Mutating a nanobody against a GYD family protein

The nanobody covered a mixed surface of helices, strands and loops on a GYD family protein from Cupriavidus sp. USMAHM13, where charged side chains lay among hydrophobic ones.

Target sequence: MPTFIMLTRLNPDAVRSPSGLEQLEREAMKRVRQECPDVKWLNSYAVLGPCDYLDVFTASDIETAARVSTLIRTFGHAQTEIWTATEWDRFKEIVRTLPGPG

Starting nanobody sequence: QVQLVESGGGLVQAGGSLRLSCAASGSLLGERYVGWYRQAPGKQREVVATSYLFRYTYYADSVKGRFTISRDNDKNTVDLQMNNLKPEDTADYYCRALRLGFAEDPADYWGQGTQVTVSS

The predicted pose of the binder on its target:
Amino acid sequence: MPTFIMLTRLNPDAVRSPSGLEQLEREAMKRVRQECPDVKWLNSYAVLGPCDYLDVFTASDIETAARVSTLIRTFGHAQTEIWTATEWDRFKEIVRTLPGPG
Amino acid sequence: QVQLVESGGGLVQAGGSLRLSCAASGSLLGERYVGWYRQAPGKQREVVATSYLFRYTYYADSVKGRFTISRDNDKNTVDLQMNNLKPEDTADYYCRALRLGFAEDPADYWGQGTQVTVSS
Repeated sequence: MPTFIMLTRLNPDAVRSPSGLEQLEREAMKRVRQECPDVKWLNSYAVLGPCDYLDVFTASDIETAARVSTLIRTFGHAQTEIWTATEWDRFKEIVRTLPGPG
Repeated sequence: QVQLVESGGGLVQAGGSLRLSCAASGSLLGERYVGWYRQAPGKQREVVATSYLFRYTYYADSVKGRFTISRDNDKNTVDLQMNNLKPEDTADYYCRALRLGFAEDPADYWGQGTQVTVSS
């Protein structure tokens, strides 16, 4: 199953309200687990960059990843960005099958 | 699983200072949402100060400039420095920790509380 990275940035109003952060956890994340049960969550990180969260998950396709992202945007008072990712070992296999210069 | 234990409460005269400490055990506080809440007799529990992601800090208007929340991840504690205390600060003070993240089960932990009494 393909791997996705989801970057989430909280809206300013959510970060100024303790109830907003609680609602992200209780509303948005709960709904994602209910509506997208086939997603496997590998890692979750709080990050100190231009976003607030980085979640790594696998899902069957991009449509499922889009559903996850849309639920967070709808219920979490947040913006999301989805990256496709290839595990390092898988990437090394791809490289080994490419025509080499030598 | 996190266990939270508050300390540092007591009786103090108005204008005085106290430092509350909340020690966490069982798991690191890390990047968790942590905060101090209080409940005065006959009133609803209210947020006093919170800290999240080491960069989002909130203070209730009634305590701004007088109270400071701080975290010590090495000691796994969250503290509330309370200066210029007033009788209206009299309450039971509770520590709270909340984990946000898909790869962990959500958890909402509360301490048992520590009482602060500010005499006039």

All structures were computed, and every effect on binding was judged from a prediction of the interface rather than measured. Each variant was made from the best design so far, called the baseline. Mutations always refer to the binder, whose three binding loops are CDR1, CDR2 and CDR3. Numbering runs sequentially along each chain and follows no antibody scheme.

1. Y56I, Y58F and A103T altered CDR2 and CDR3. Tyr56 had touched target Val15 and hydrogen-bonded to Asp52, Tyr58 had rested on target Pro18, and Ala103 had met target Asn43 and Ser44. The variant scored below the starting design and could not be placed reliably. Isoleucine cannot make tyrosine's side-chain hydrogen bond, which may have contributed.

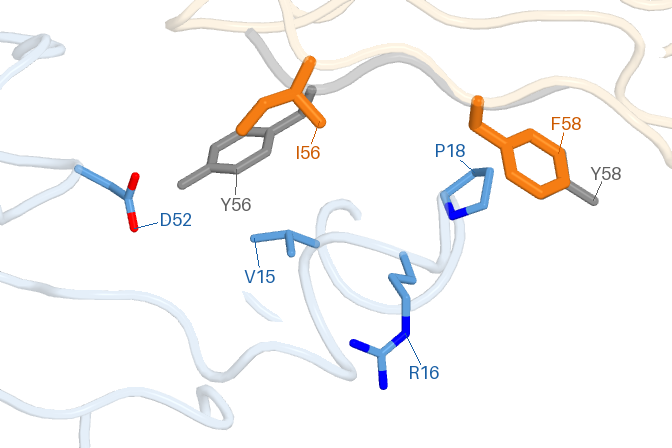
Y56I and Y58F near target Val15, Pro18 and Asp52, with old side chains gray, new ones orange and target residues blue. Each close-up shows one of several predicted models, with close polar atoms joined by dashes; only those that persist from model to model count as bonds in the text.

2. R96I, L100I and F102L all fell in CDR3. Arg96 had formed a salt bridge with target Glu22, Leu100 had touched target Glu25, and Phe102 had sat in a pocket of target Met29, Val32, Trp41 and Ile72. Predicted affinity fell. The pose was uncertain, but losing a charge pair and an aromatic ring were plausible costs.

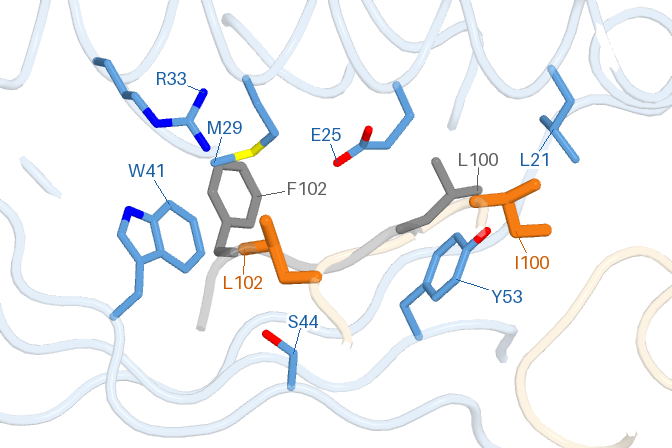
F102L and L100I near target Glu25, Met29 and Trp41.

3. R96G, L98N and D108E replaced two binder residues that contacted target Glu22, plus Asp108, which paired with target Arg26. Together they were predicted to destabilize the complex. No dependable pose emerged, though the first two removed charge and nonpolar surface that probably suited this helix.

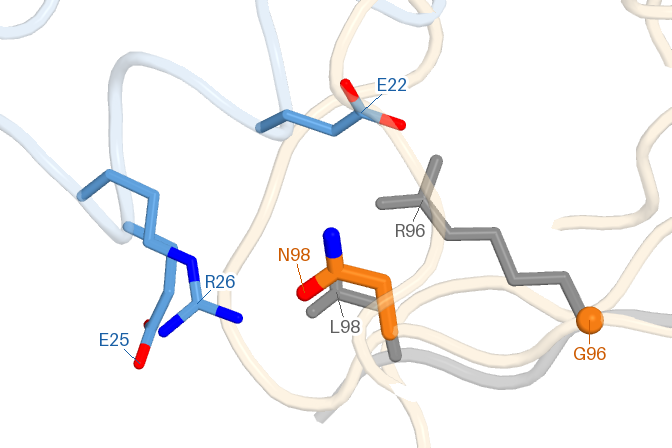
R96G and L98N beside target Glu22, Glu25 and Arg26.

4. Y33K, L100V and E104D changed residues that had, respectively, touched target Pro18, leaned on Glu25 and made a backbone hydrogen bond to Arg33. This variant was predicted to bind more weakly. Its placement was too uncertain for contacts to explain why.

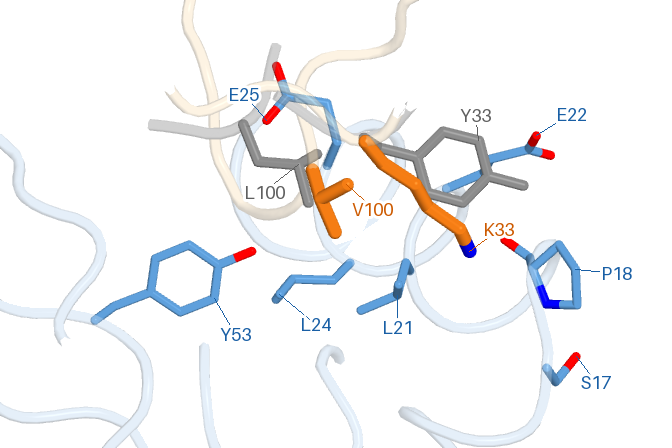
L100V and Y33K near target Pro18, Glu22 and Glu25.

5. R96L, G101W and F102Y changed the partner of target Glu22, a glycine whose backbone bonded to target Arg33, and the ring in the pocket. The result scored below the baseline, without a trustworthy pose. Leucine could not keep the salt bridge, and two enlarged neighbors may have crowded the loop.

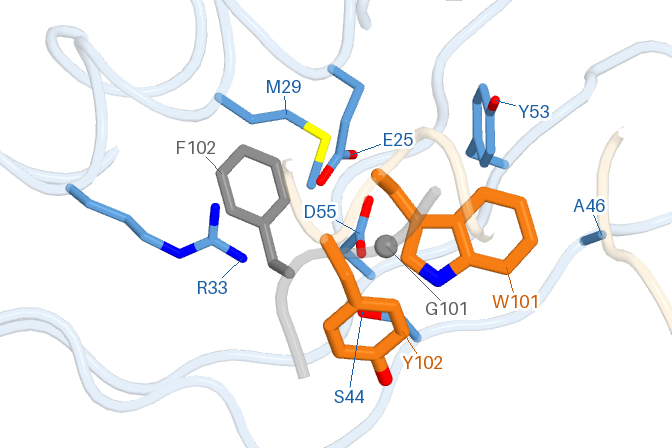
F102Y and G101W near target Met29, Arg33 and Asp55.

6. E31A in CDR1, with D105E and A107I in CDR3, replaced residues that had no persistent target contact. Predicted affinity rose sharply, and this variant became the baseline. Glu105 formed a salt bridge with target Arg33, probably because glutamate reaches one carbon farther than aspartate. Binder Phe102 added contacts with target Met6 and Asp55, and binder Pro106 met target Arg26, while binder Tyr33 left target Pro18. Ala31 and Ile107 made no lasting contact but may have helped shape the loops.

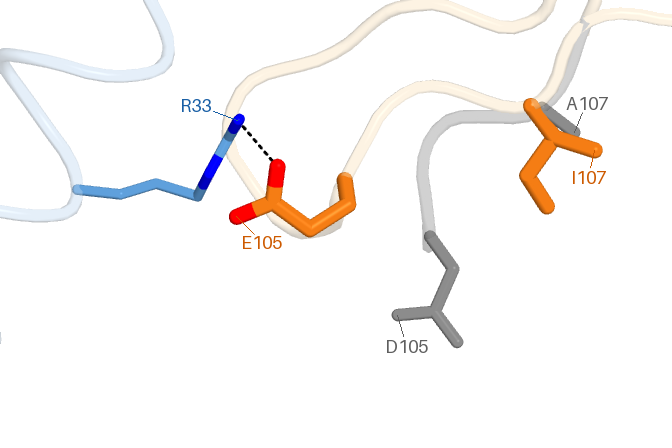
D105E and A107I with target Arg33.

7. L53E, R55A and D108E came next. Leu53 had lain against target Asp52 and Tyr53, Arg55 had bonded to target Asp52 and the adjoining loop backbone, and Asp108 had paired with target Arg26. The variant scored far below the new baseline and had no reliable pose. Removing a positive charge and adding a negative one beside target Asp52 probably caused repulsion.

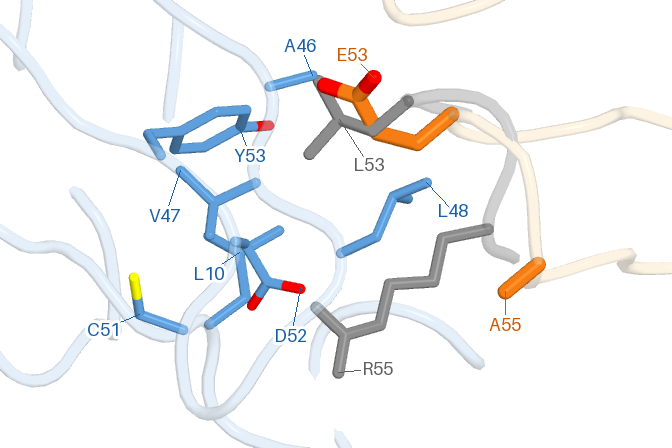
R55A and L53E near target Val47, Cys51, Asp52 and Tyr53.

8. A31M and F54P changed residues without steady target contacts, while Y58F trimmed the ring on target Pro18. Predicted affinity was essentially unchanged, and the baseline stayed. Phe58 kept its contact, suggesting the hydroxyl was dispensable. Pro54 reached target Leu48 and Asp52, and binder Arg32 paired with target Glu25, with no net benefit.

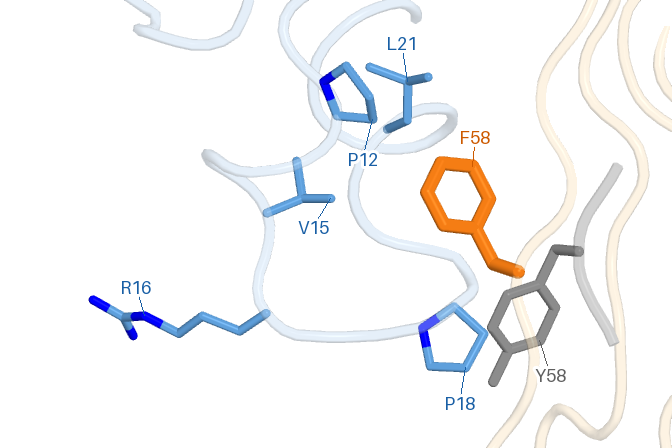
Y58F near target Val15, Arg16 and Pro18.

9. L98A, F102Y and E104D altered a leucine lying against target Glu22 and Arg26, the pocket ring, and a residue bonded through its backbone to target Arg33. They were predicted to destabilize the complex greatly. The geometry was unresolved, but a hydroxyl in the mostly nonpolar pocket and reduced packing on the helix were possible causes.

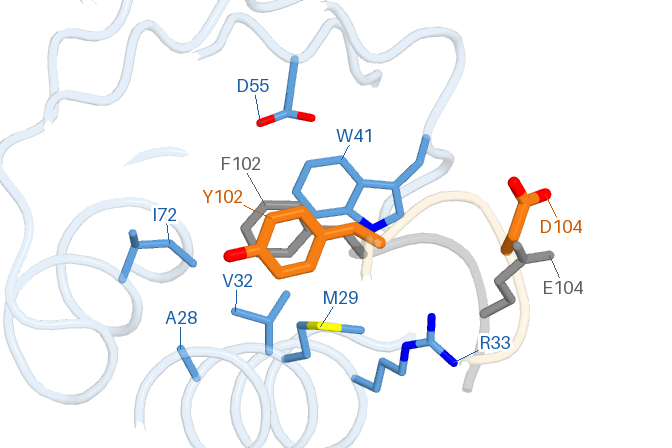
F102Y and E104D near target Met29, Arg33 and Trp41.

10. Y33F, L100M and D108E all faced one helix. Tyr33 had contacted target Leu21 and Glu22, Leu100 had spanned target Glu25, Arg26 and Met29, and Asp108 had paired with that same arginine. The variant scored about level with the baseline and was not kept. Met100 preserved the packing, Phe33 lost a hydrogen bond to target Glu22, and Glu108 lost the salt bridge, suggesting neither polar link was essential.

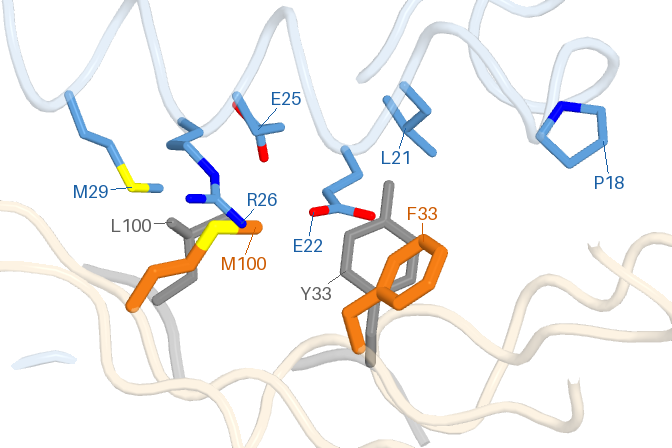
L100M and Y33F near target Glu22, Glu25, Arg26 and Met29.

11. L53F, Y56R and G101F replaced two CDR2 residues flanking target Asp52 and the glycine bonded to target Arg33. Weaker binding was predicted. Phe53 now touched target Ala46 and Tyr53, Arg56 shifted to target Pro12, and Phe101 met target Ser44. These contacts apparently did not repay the ones they gave up at target Asp52 and Arg33.

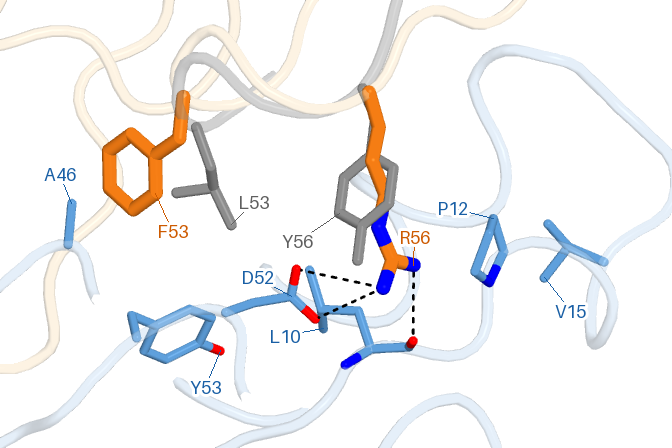
Y56R and L53F near target Pro12, Ala46, Asp52 and Tyr53.

12. Y56V, L100K and F102D changed the tyrosine bonded to target Asp52 and two hydrophobic residues on target Met29. Predicted affinity fell steeply, and no credible pose remained. Burying aspartate in the pocket would mean stripping water from a charge, a likely penalty.

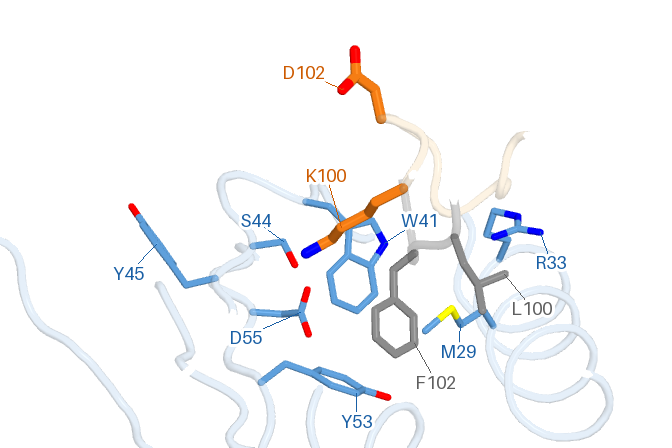
F102D and L100K near target Met29, Trp41 and Asp55.

13. Y33K, L53Y and F102H altered contacts with target Leu21 and Glu22, with target Asp52 and Tyr53, and with the pocket, respectively. The variant was predicted to bind much more weakly. Its position was unclear, though the smaller, more polar histidine probably suited the pocket poorly.

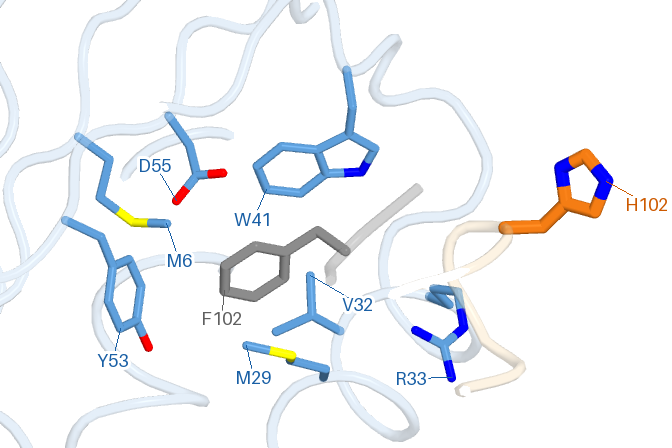
F102H among target Met6, Met29, Val32 and Trp41.

14. Y33T, F102W and P106T replaced the tyrosine on target Glu22, the pocket ring and the proline against target Arg26. This combination scored far below the baseline and gave no dependable structure. Tryptophan may have fitted less well, and removing proline may have loosened CDR3.

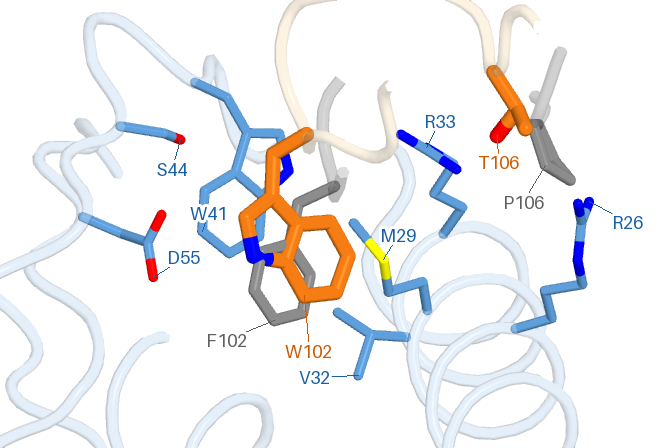
F102W and P106T near target Arg26, Met29 and Trp41.

15. Y56R, Y58L and E105D changed the binder's partners for target Val15 and Asp52, for Pro18, and for Arg33, respectively. A large drop in predicted affinity followed. Arg56 paired with target Asp52, but binder Arg55 lost its own bridge there, while Leu58 touched target Pro18 and Leu21. Asp105 hardly reached target Arg33, supporting the idea that length mattered at this position.

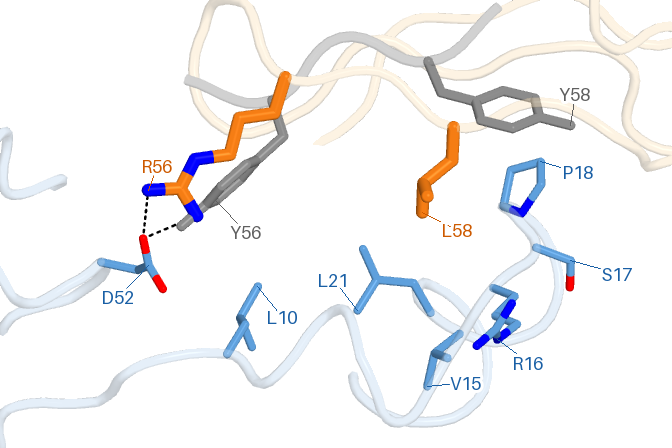
Y58L and Y56R near target Pro18, Leu21 and Asp52.

16. L29A and F54L changed residues with no lasting target contact, and G101T replaced the glycine bonded to target Arg33. The set was predicted to stabilize the complex and was carried forward. Thr101 kept the backbone bond, and binder Arg32 and Tyr33 gained polar links to target Glu25. Those links had also appeared in variants 11 and 15, so contacts alone did not explain the gain.

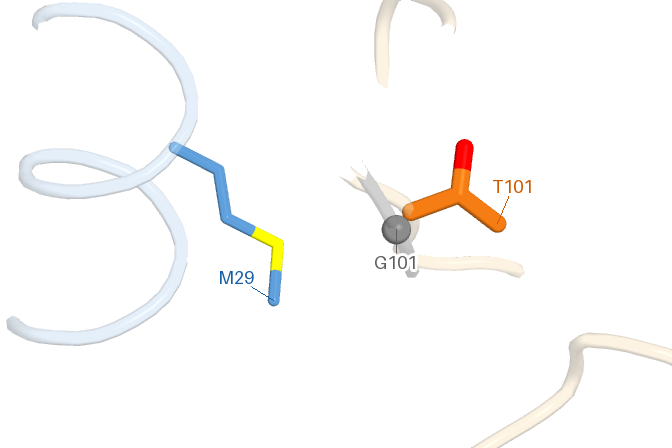
G101T beside target Met29.

17. Y33K, R55K and Y58W followed. Tyr33 had bonded to target Glu22 and Glu25, Arg55 to target Val47 and Asp52, and Tyr58 had contacted target Val15, Arg16 and Pro18. The variant was predicted to bind more tightly and became the baseline. Lys33 formed a salt bridge with target Glu22 and a hydrogen bond to the Pro18 backbone, Lys55 kept the bridge to target Asp52, and Trp58 rested on target Pro18. The new charge pair may have helped, although Y33K had also been in lower-scoring variants 4 and 13, so its companions probably mattered.

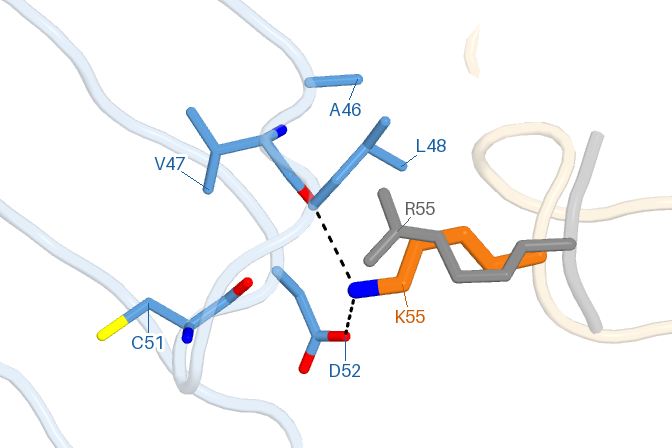
R55K near target Val47, Cys51 and Asp52.

18. R32I, K33L and F102L replaced an arginine lying on target Met29 and Tyr53, the lysine paired with target Glu22, and the pocket ring. Predicted affinity fell sharply. Ile32 kept only target Tyr53, Leu33 made no steady contact, and Leu102 no longer reached target Met6, Val32 or Ile72. An underfilled pocket and the lost salt bridge probably both contributed.

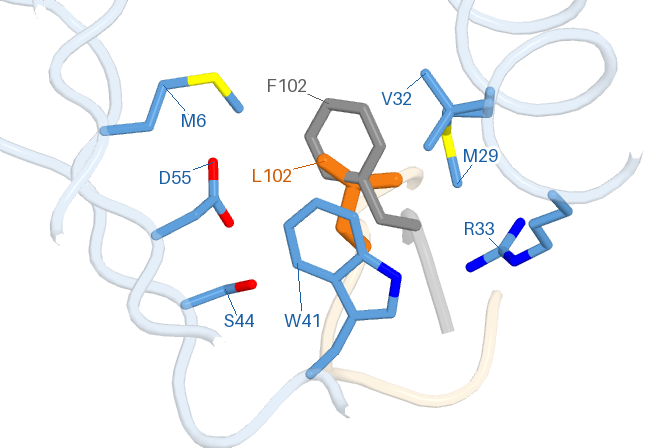
F102L among target Met6, Met29, Val32 and Trp41.

19. L100M, T101D and F102W changed consecutive CDR3 residues that had, respectively, lain along the target helix, bonded to target Arg33 and filled the pocket. The variant scored below the baseline. Those contacts survived, and Trp102 added hydrogen bonds to target Arg33 and Asp55, but binder Tyr52 left target Leu10 and binder Ala103 left target Trp41. The larger ring or the new charge may have shifted the fit.

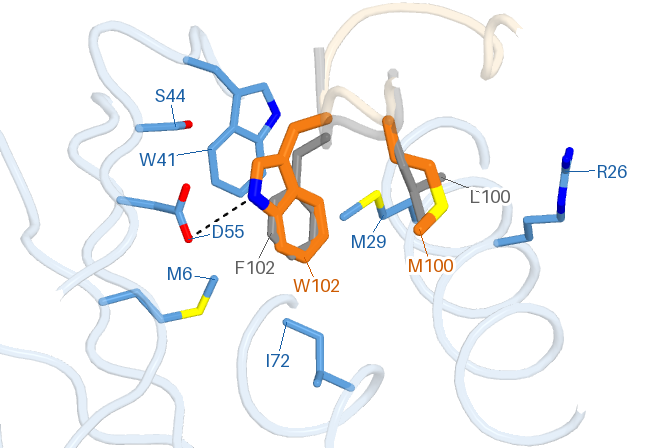
F102W and L100M near target Met29, Trp41 and Asp55.

The best design was variant 17, which scored far above the start and had a confidently predicted interface. It carried L29A, E31A, Y33K, F54L, R55K, Y58W, G101T, D105E and A107I.

Final nanobody sequence: QVQLVESGGGLVQAGGSLRLSCAASGSLAGARKVGWYRQAPGKQREVVATSYLLKYTWYADSVKGRFTISRDNDKNTVDLQMNNLKPEDTADYYCRALRLTFAEEPIDYWGQGTQVTVSS

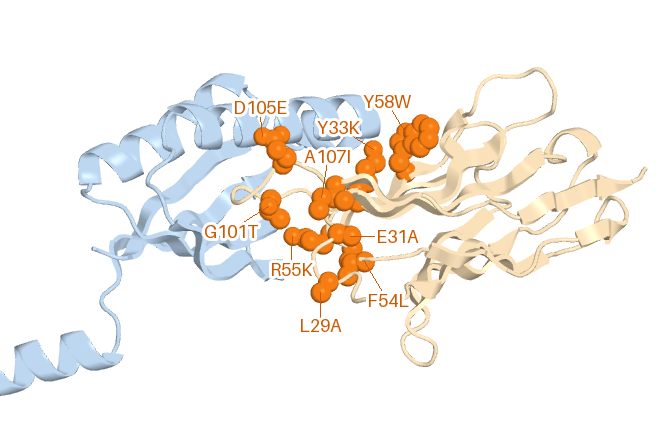
The final complex, with the target pale blue, the binder pale orange and side chains that differ from the start as orange spheres.

Because mutations always came in groups, the preferences at single positions remained inferences. The predictions most consistently favored phenylalanine at binder position 102, in the pocket lined by target Met6, Met29, Val32, Trp41, Asp55 and Ile72. Every variant with a smaller, larger or more polar residue there scored lower. Nearby, they favored Leu98 and either leucine or methionine at position 100 against the helix, with a small neutral residue such as threonine at 101.

Around that core, the predictions favored complementary charges: binder Glu105 for target Arg33, binder Lys33 and Arg96 for target Glu22, and lysine or arginine at binder position 55 for target Asp52. In CDR2 they also favored keeping Leu53 and Tyr56, with an aromatic ring at 58 over target Pro18. The changes they argued against were shortening binder Glu105, removing binder Arg96, placing an acid beside target Asp52 and replacing the phenylalanine in the pocket.